# Fitting a minibinder to ribosomal protein bS6

A binder for this site has to cover exposed nonpolar side chains on a β-sheet while accommodating the charged residues and backbone groups among them. Burying the former is favorable, but taking water from the latter costs energy unless new partners replace it.

The target is small ribosomal subunit protein bS6 from Cytophagales, possibly a single domain of it: MNHYETVFILNPVLAEEQSKDAVEKFVKVLAKANATVVNTEHWGLKKMAYPIQNKSTGYYNLIEFTAAPEVVSTLETEFRRDESVMRFLTVAQDKHFQEYAERRRNGEFNRAKEAPKERKRNEKAAI

The starting binder has 93 residues: GYIEWTPAIMRDILMYAVDIIYVARRGGPPEKVTTENEDGIEVSMSLKEKVSENKLILDVEIIDKDGNEYLYEITLIRDEKTGVWTLYKRYLN

A model of the two together, with the target as the first chain:
Amino acid sequence: MNHYETVFILNPVLAEEQSKDAVEKFVKVLAKANATVVNTEHWGLKKMAYPIQNKSTGYYNLIEFTAAPEVVSTLETEFRRDESVMRFLTVAQDKHFQEYAERRRNGEFNRAKEAPKERKRNEKAAI
Amino acid sequence: GYIEWTPAIMRDILMYAVDIIYVARRGGPPEKVTTENEDGIEVSMSLKEKVSENKLILDVEIIDKDGNEYLYEITLIRDEKTGVWTLYKRYLN
């Protein structure tokens, strides 16, 4: 089971209640495919960075879920079938170990003031 | 220096990633995009390189409330079988 986040943008002509109903539809698609929905976020009506087809705004939404990889194609097929979905992006997140390791490589600068002095001078091959 | 990515910063990055990927994959030249200043933090993103239809490299600039700049590189890789993107970040300054 992998951890995924999907961002999708809904047509701004929808009423706010209709946009929430659409999100609930995709939550049900995921549940029916044996995914576990971890979180949903309604980011509201936002300006799109690059408007297409005379639309400059849309309702941005996030669903965070865990699933087998094949579930993502099921979800994205349902996105393509829904005329109210203008754009979508599904991102895999690293498992907790790899996410943790990546954060440690980046996070050493967050804590450099308190966690002194890993000098690796002797391990570098001075040329 | 770098800044820890908050949920708000990650949201801004994902918002613009979906748009940049859309334009880049349709052959248009994506322009630099800058988010609205939410919480006093500014996020700007642009396409650095389209390596392939399934690999993009983005530049990210984050400016905090005090005007400090933080530069990152994001590599986006798409799995052709699933359509799933993986995001890797690396700080630059």
């Amino acid at each position: 089971m992998n951890h995924y986040e999907t961002v999708f943008i809904l047509n701004p002509v929808l009423a706010e209640e209709q946009s929430k109903d659409a999100v609930e539809k995709f939550v049900k698609v995921l549940a029916k495919a044996n995914a576990t929905v971890v979180n949903t976020e309604h980011w509201g009506l936002k300006k799109m960075a690059y408007p297409i087809q005379n639309k400059s705004t849309g309702y941005y939404n996030l669903i965070e879920f865990t699933a087998a990889p094949e579930v993502v194609s099921t979800l994205e097929t349902e996105f393509r079938r829904d005329e109210s979905v203008m754009r979508f992006l599904t991102v895999a997140q690293d498992k907790h170990f790899q996410e943790y390791a990546e954060r440690r490589r980046n996070g050493e600068f967050n804590r450099a003031k308190e966690a002194p002095k890993e000098r690796k001078r002797n391990e570098k091959a001075a040329i | 220096g770098y800044i820890e990515w908050t949920p708000a910063i990650m949201r801004d990055i994902l918002m613009y990633a979906v748009d940049i990927i859309y334009v880049a994959r349709r052959g248009g030249p994506p322009e630099k995009v800058t988010t609205e200043n939410e919480d006093g933090i500014e996020v700007s993103m642009s396409l650095k390189e389209k390596v392939s239809e399934n690999k993009l490299i983005l530049d990210v600039e984050i400016i905090d409330k005090d005007g400090n700049e933080y530069l990152y590189e994001i590599t986006l890789i798409r799995d052709e079988k699933t359509g799933v993107w993986t995001l890797y970040k690396r700080y630059l300054n």

All structures and binding effects here are model predictions, and experiments might show otherwise.

The binder lays its first helix across target V7, W43, Y60 and L89, while its fifth strand pairs with target T90 and A92. Each round edits the parent, the best binder so far. Target residues are labelled as such; all others are the binder's.

## The helix and the paired strand

Round 1 is D19E/V84A. D19 hydrogen-bonds to target A49 and Y60 and forms a salt bridge with target R87; V84 rests on target Y4, V72 and A92. The variant is predicted to engage the target more strongly and becomes the parent. In a shifted pose, E19 gives up the salt bridge but adds packing along target M48 to Y50 and a hydrogen bond to the latter's backbone. A84 loses target A92. Glutamate's reach may help, though neither edit is tested alone.

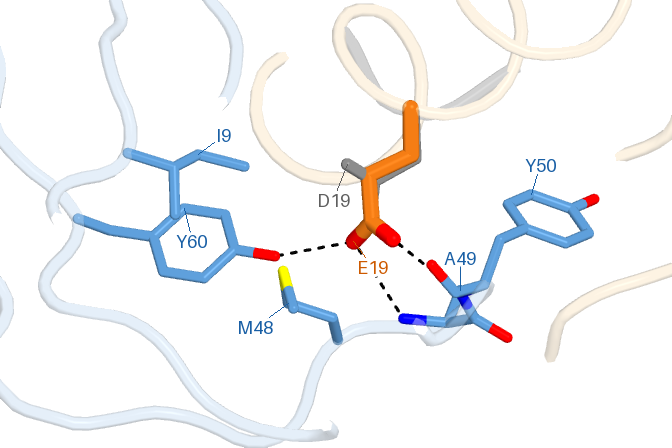
D19E near target M48, A49, Y50 and Y60, with the old side chain overlaid in gray, the new one orange and target residues blue. Dashes in these pictures mark polar contacts in a single prediction; the text goes by what most predictions agree on, which may be fewer bonds.

Round 2 tries Y2F/W85Y. Y2 has no steady contact, while W85 packs against target L89 and makes the strand pairing. On this prediction, binding is about the same, so the parent stays. Y85 keeps those contacts, probably because the pairing uses backbone atoms and either ring can cover leucine.

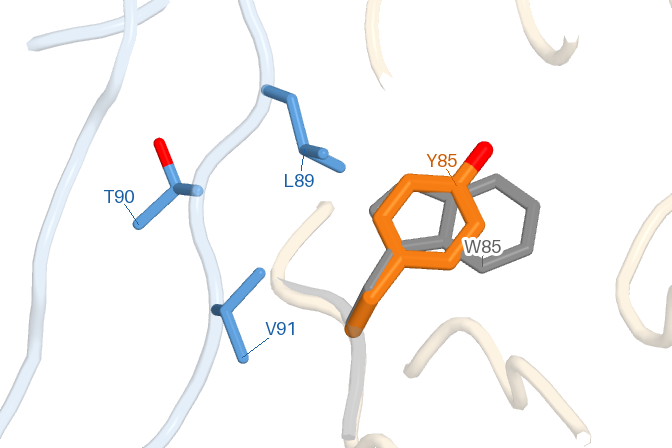
W85Y beside target L89, T90 and V91.

Round 3 brings Y2P/I20V, changing the free Y2 and an isoleucine that grazes target Y50. Predicted affinity rises, and both edits carry forward. P2 makes no steady contact, but V20 settles against target Y50, V18 gains target V7 and I9, and Y22 hydrogen-bonds to the backbone of target F88. Some other contacts lapse, yet the helix may sit better overall.

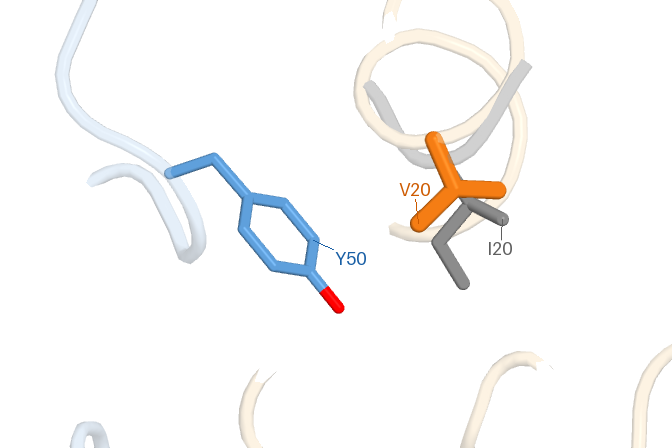
I20V beside target Y50.

## The turn before the fifth strand

Round 4 is T6V/G83K. T6 has no steady partner, and G83 only brushes target V72, E76 and T90. The modelled bottom line is essentially unaffected binding, and the parent stands. V6 reaches target F109 and K83 meets target P69 and V72, but T82 loses its backbone bond to target S73. Gains and losses may cancel.

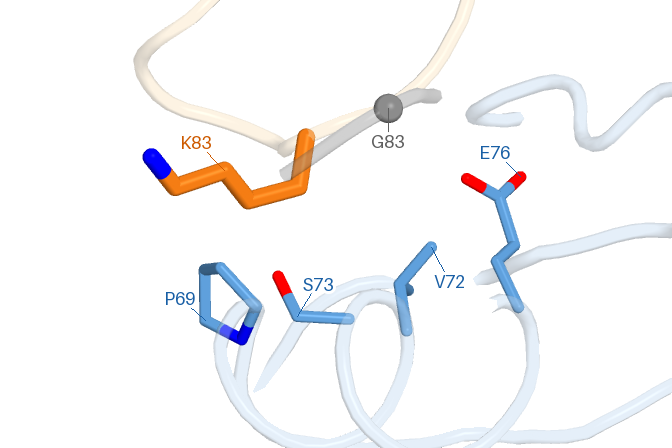
G83K among target P69, V72, S73 and E76.

Round 5 tests K32I/T82Q. K32 skims target N122; T82 touches target P69 and bonds to target S73. The variant is expected to bind about as strongly as the parent and is set aside. I32 has no steady contact, and Q82 keeps the packing without the bond, which suggests that bond is dispensable.

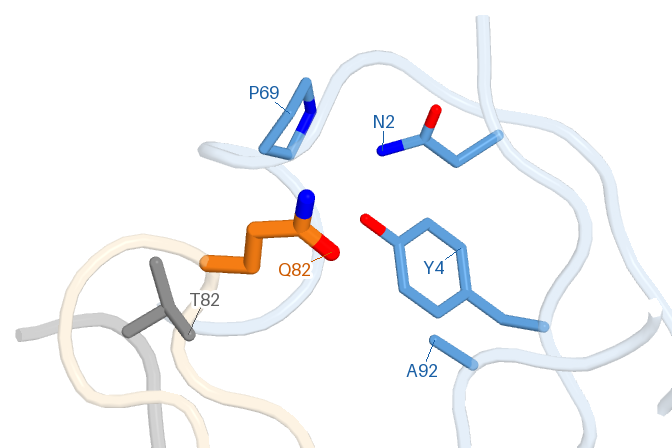
T82Q, overlaid near target Y4, P69 and A92.

## The start of the helix and its surroundings

Round 6 combines P7N/Y22Q/E38L/L87K. P7 nestles against target Y100, R104 and F109, and Y22 lies on target R87 while bonding to target F88. E38 touches target K117, and L87 grazes target V91. On this prediction, binding is far weaker, and the edits are dropped. N7 meets only target F97, Q22 loses the hydrogen bond, L38 loses contact, and K87 packs on target V91. Losing both rings may matter, but the four edits share the blame.

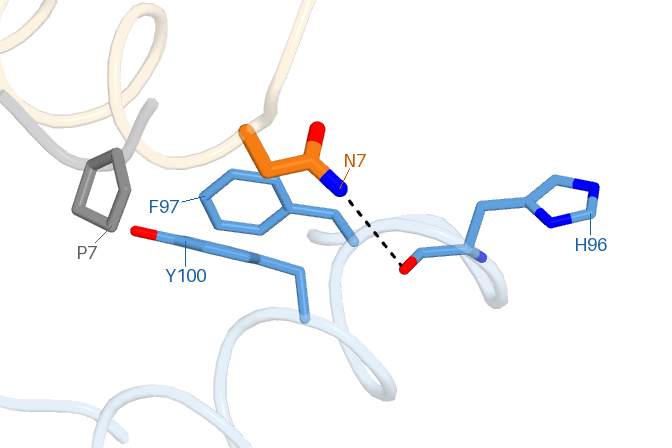
P7N, overlaid near target H96, F97 and Y100.

Round 7, P7L/Y16A, replaces the same proline and a tyrosine that packs against and hydrogen-bonds to target Y50. The result is a predicted affinity loss, so the parent stays. L7 holds target Y100 but not target R104 or F109, and A16 has no steady contact. Proline suits a helix's first turn and may position it, although removing the tyrosine could also explain the loss.

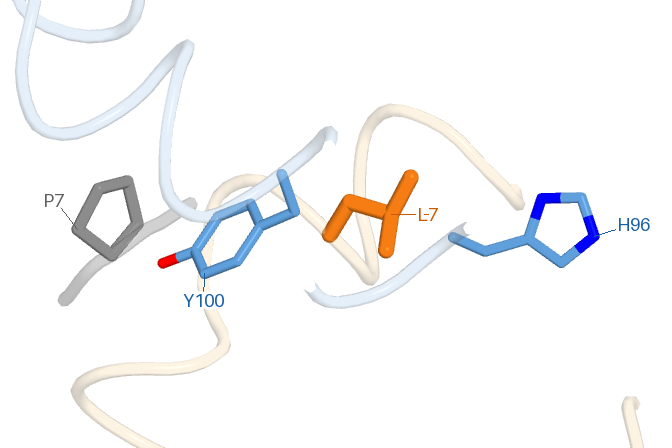
P7L, overlaid near target H96 and Y100.

Round 8 makes E61D/K89H, at positions without steady target contacts. The computed verdict is little change in binding, and neither edit is kept. The new residues also lack partners, consistent with both lying outside the interface.

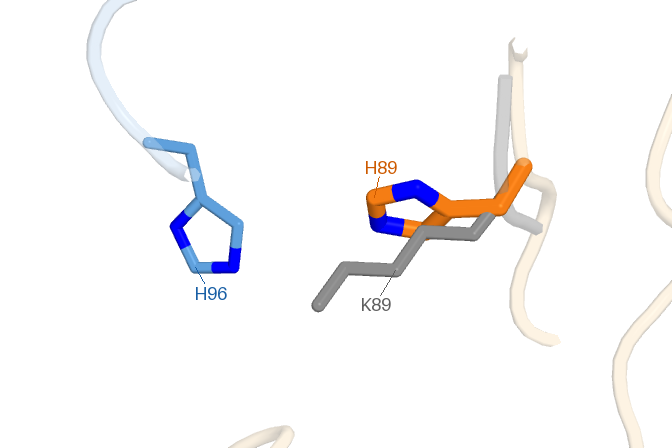
K89H near target H96.

## The target loop around Y50

Round 9 is E31R/K32L/E61Q/L87F. The backbone of E31 bonds to target Y50, K32 and L87 make glancing contacts, and E61 makes none. This variant is predicted to hold the target about as well as the parent, which remains. R31 keeps the bond and adds contacts with target A49 and Y50, while F87 packs on target V91. Such exposed additions may gain little over contact with water.

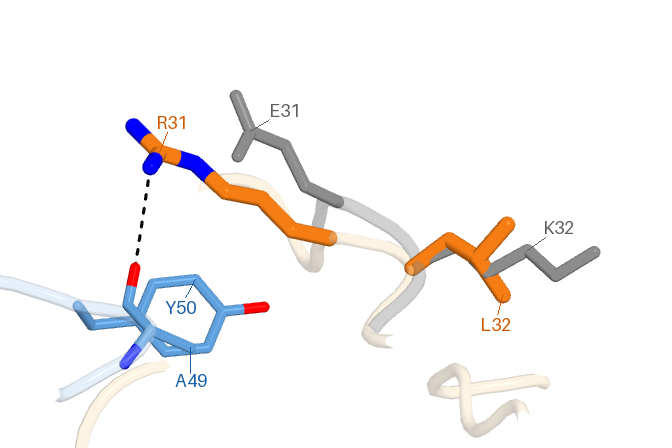
E31R and K32L, overlaid near target A49 and Y50.

Round 10 tries E19A/Y22H, altering the glutamate bonded to target A49, Y50 and Y60 and the tyrosine on target R87. Modelled binding comes out much the same, and the parent is retained. A19 loses its hydrogen bonds, and H22 keeps only the packing. Burying a carboxylate may cost about what its bonds repay, a caution against crediting round 1 to those bonds.

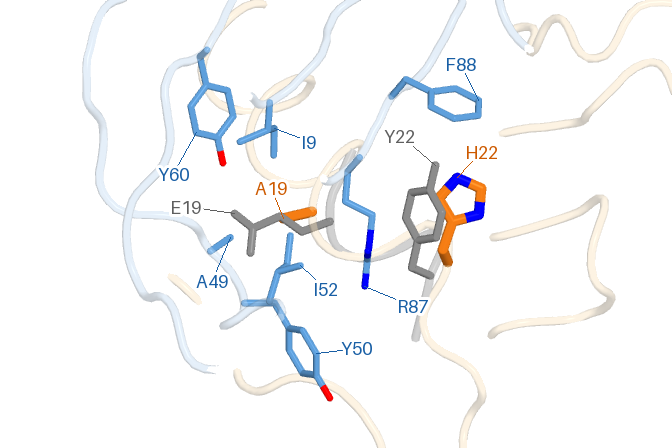
E19A and Y22H near target A49, Y50, Y60, R87 and F88.

Round 11 introduces E19R/E36F/N37S/K81R. Besides the same glutamate, it changes E36 and K81, which skim target K117 and S73, and the free N37. Predicted affinity is near parity, so nothing carries forward. R19 lies along target M48, Y50 and I52 and still bonds to the loop's backbone. Position 19 apparently needs no particular charge.

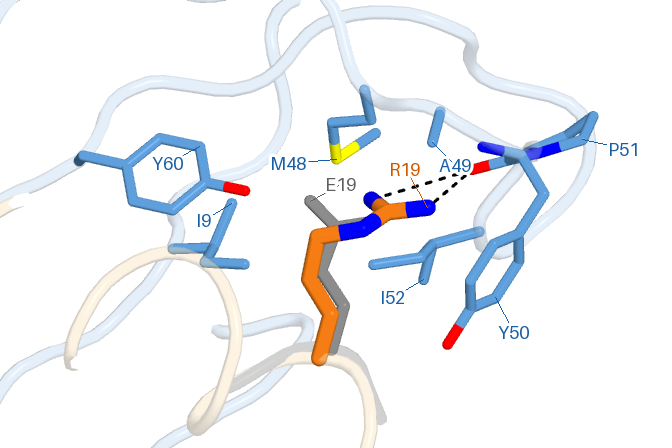
E19R beside target M48, Y50, I52 and Y60.

## The helix face over target W43 and R87

Round 12 is R11M/Y22Q/K32V/T34Y. R11 forms a salt bridge with target E41 and packs on target W43 and P116. Y22 covers target R87, while K32 and T34 brush the target's tail. The predicted bottom line is poorer binding, and the parent stays. M11 touches target W43 and F109 but cannot form the salt bridge, and Q22 again loses the bond to target F88. Either change could contribute.

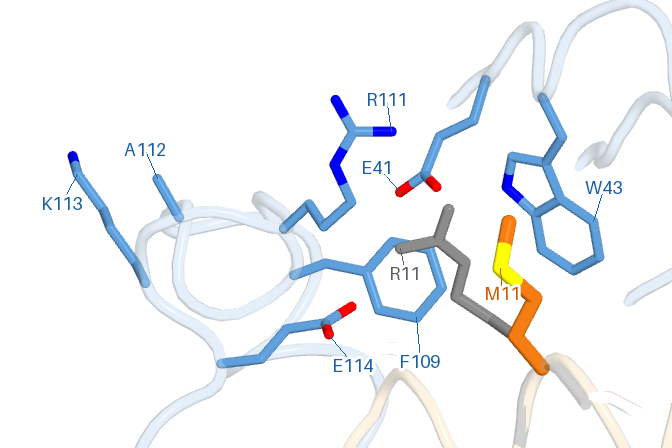
R11M near target E41, W43 and F109.

Round 13, Y22H/I41V, revisits that tyrosine along with an isoleucine lacking target contact. The variant is expected to bind about as tightly as the parent and is not adopted. H22 packs on target R87 without the hydrogen bond. Since glutamine also lacks that bond and appears only in variants predicted to be weaker, a flat ring against arginine may be what counts.

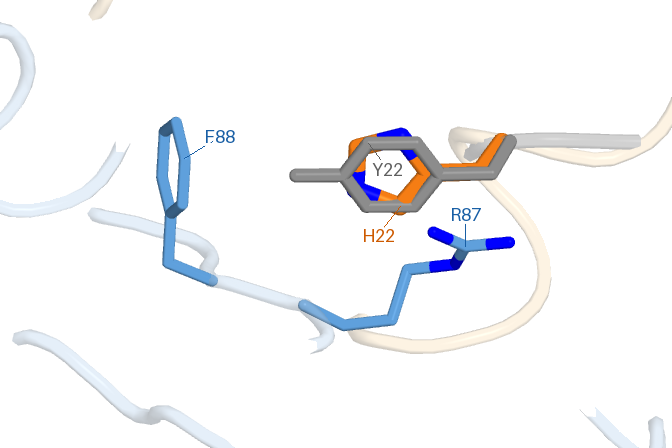
Y22H beside target R87 and F88.

Round 14 pairs R11Q/M15F, changing the salt-bridging arginine and a methionine that touches target W43, K46, Y60 and R119. On this prediction, binding weakens, so both are discarded. Q11 keeps only target W43, and F15 loses target R119. The missing positive charge echoes round 12, though rigid phenylalanine may also fit less well than flexible methionine.

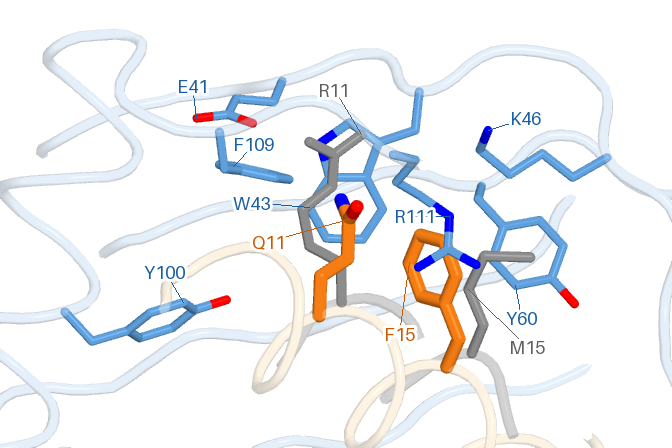
R11Q and M15F near target E41, W43, K46 and Y60.

## The rim of the interface

Round 15 tests A17L/N37E. A17 just reaches target L89, and N37 has no steady partner. Computed affinity is roughly level, leaving the parent in place. L17 still only grazes target L89 and E37 stays free, so the added bulk and charge seem to find no use.

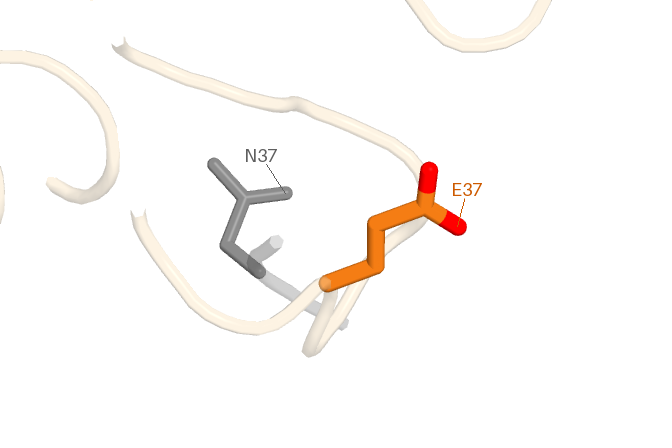
N37E, with no target residue close enough to draw.

Round 16 makes W5F/D39E/E42R/Y88S. W5 brushes target Y100, and the others lack steady contacts. The bottom line is improved predicted binding, and the variant becomes the parent. Of the new residues, only E39 touches the target, lightly, at its E114. The pose shifts, with V18 gaining target Y60 and V20 leaving target Y50. These contacts do not clearly explain the gain.

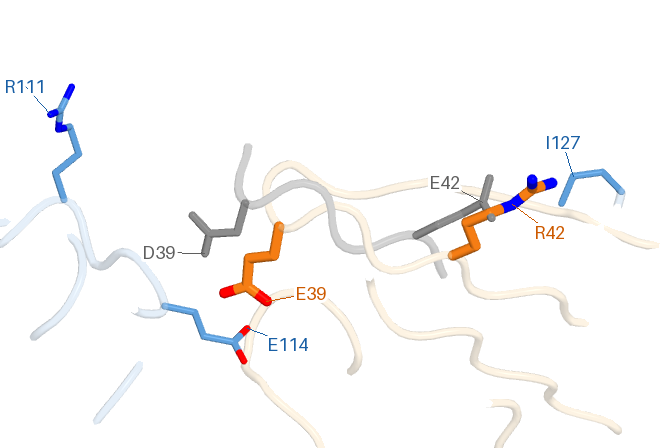
D39E and E42R near target R111, E114 and I127.

## What this target wants

The best design carries Y2P/W5F/D19E/I20V/D39E/E42R/V84A/Y88S. It has a confidently modelled interface and is predicted to bind far better than the start.

Its sequence is: GPIEFTPAIMRDILMYAVEVIYVARRGGPPEKVTTENEEGIRVSMSLKEKVSENKLILDVEIIDKDGNEYLYEITLIRDEKTGAWTLSKRYLN

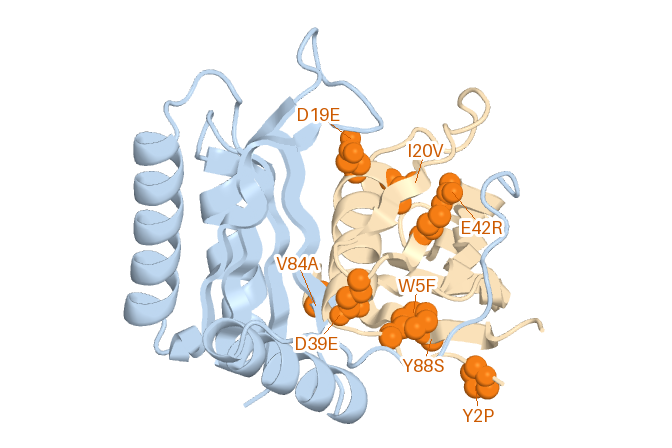
The final complex, with the target pale blue, the binder pale orange and side chains that differ from the start as orange spheres.

The predictions favor a nonpolar helix face, with L14, V18 and I21 over the sheet around target V7, I9 and L89, and M15 against target W43 and Y60. V18 and its neighbors L14 and I21 are never edited, so their role is inferred from contacts. The fifth strand should keep its backbone pairing with target T90 and A92, with tryptophan or tyrosine at 85 and a small residue such as alanine at 84.

They also favor proline at 7, arginine at 11 and an aromatic ring at 22, although the evidence comes from combined edits and the R11 salt bridge is not evident in the final model. Position 19 accepts glutamate, alanine or arginine. Avoid glutamine at 22, be wary of shrinking Y16 or stiffening M15, and expect little from simply adding bulk at the rim.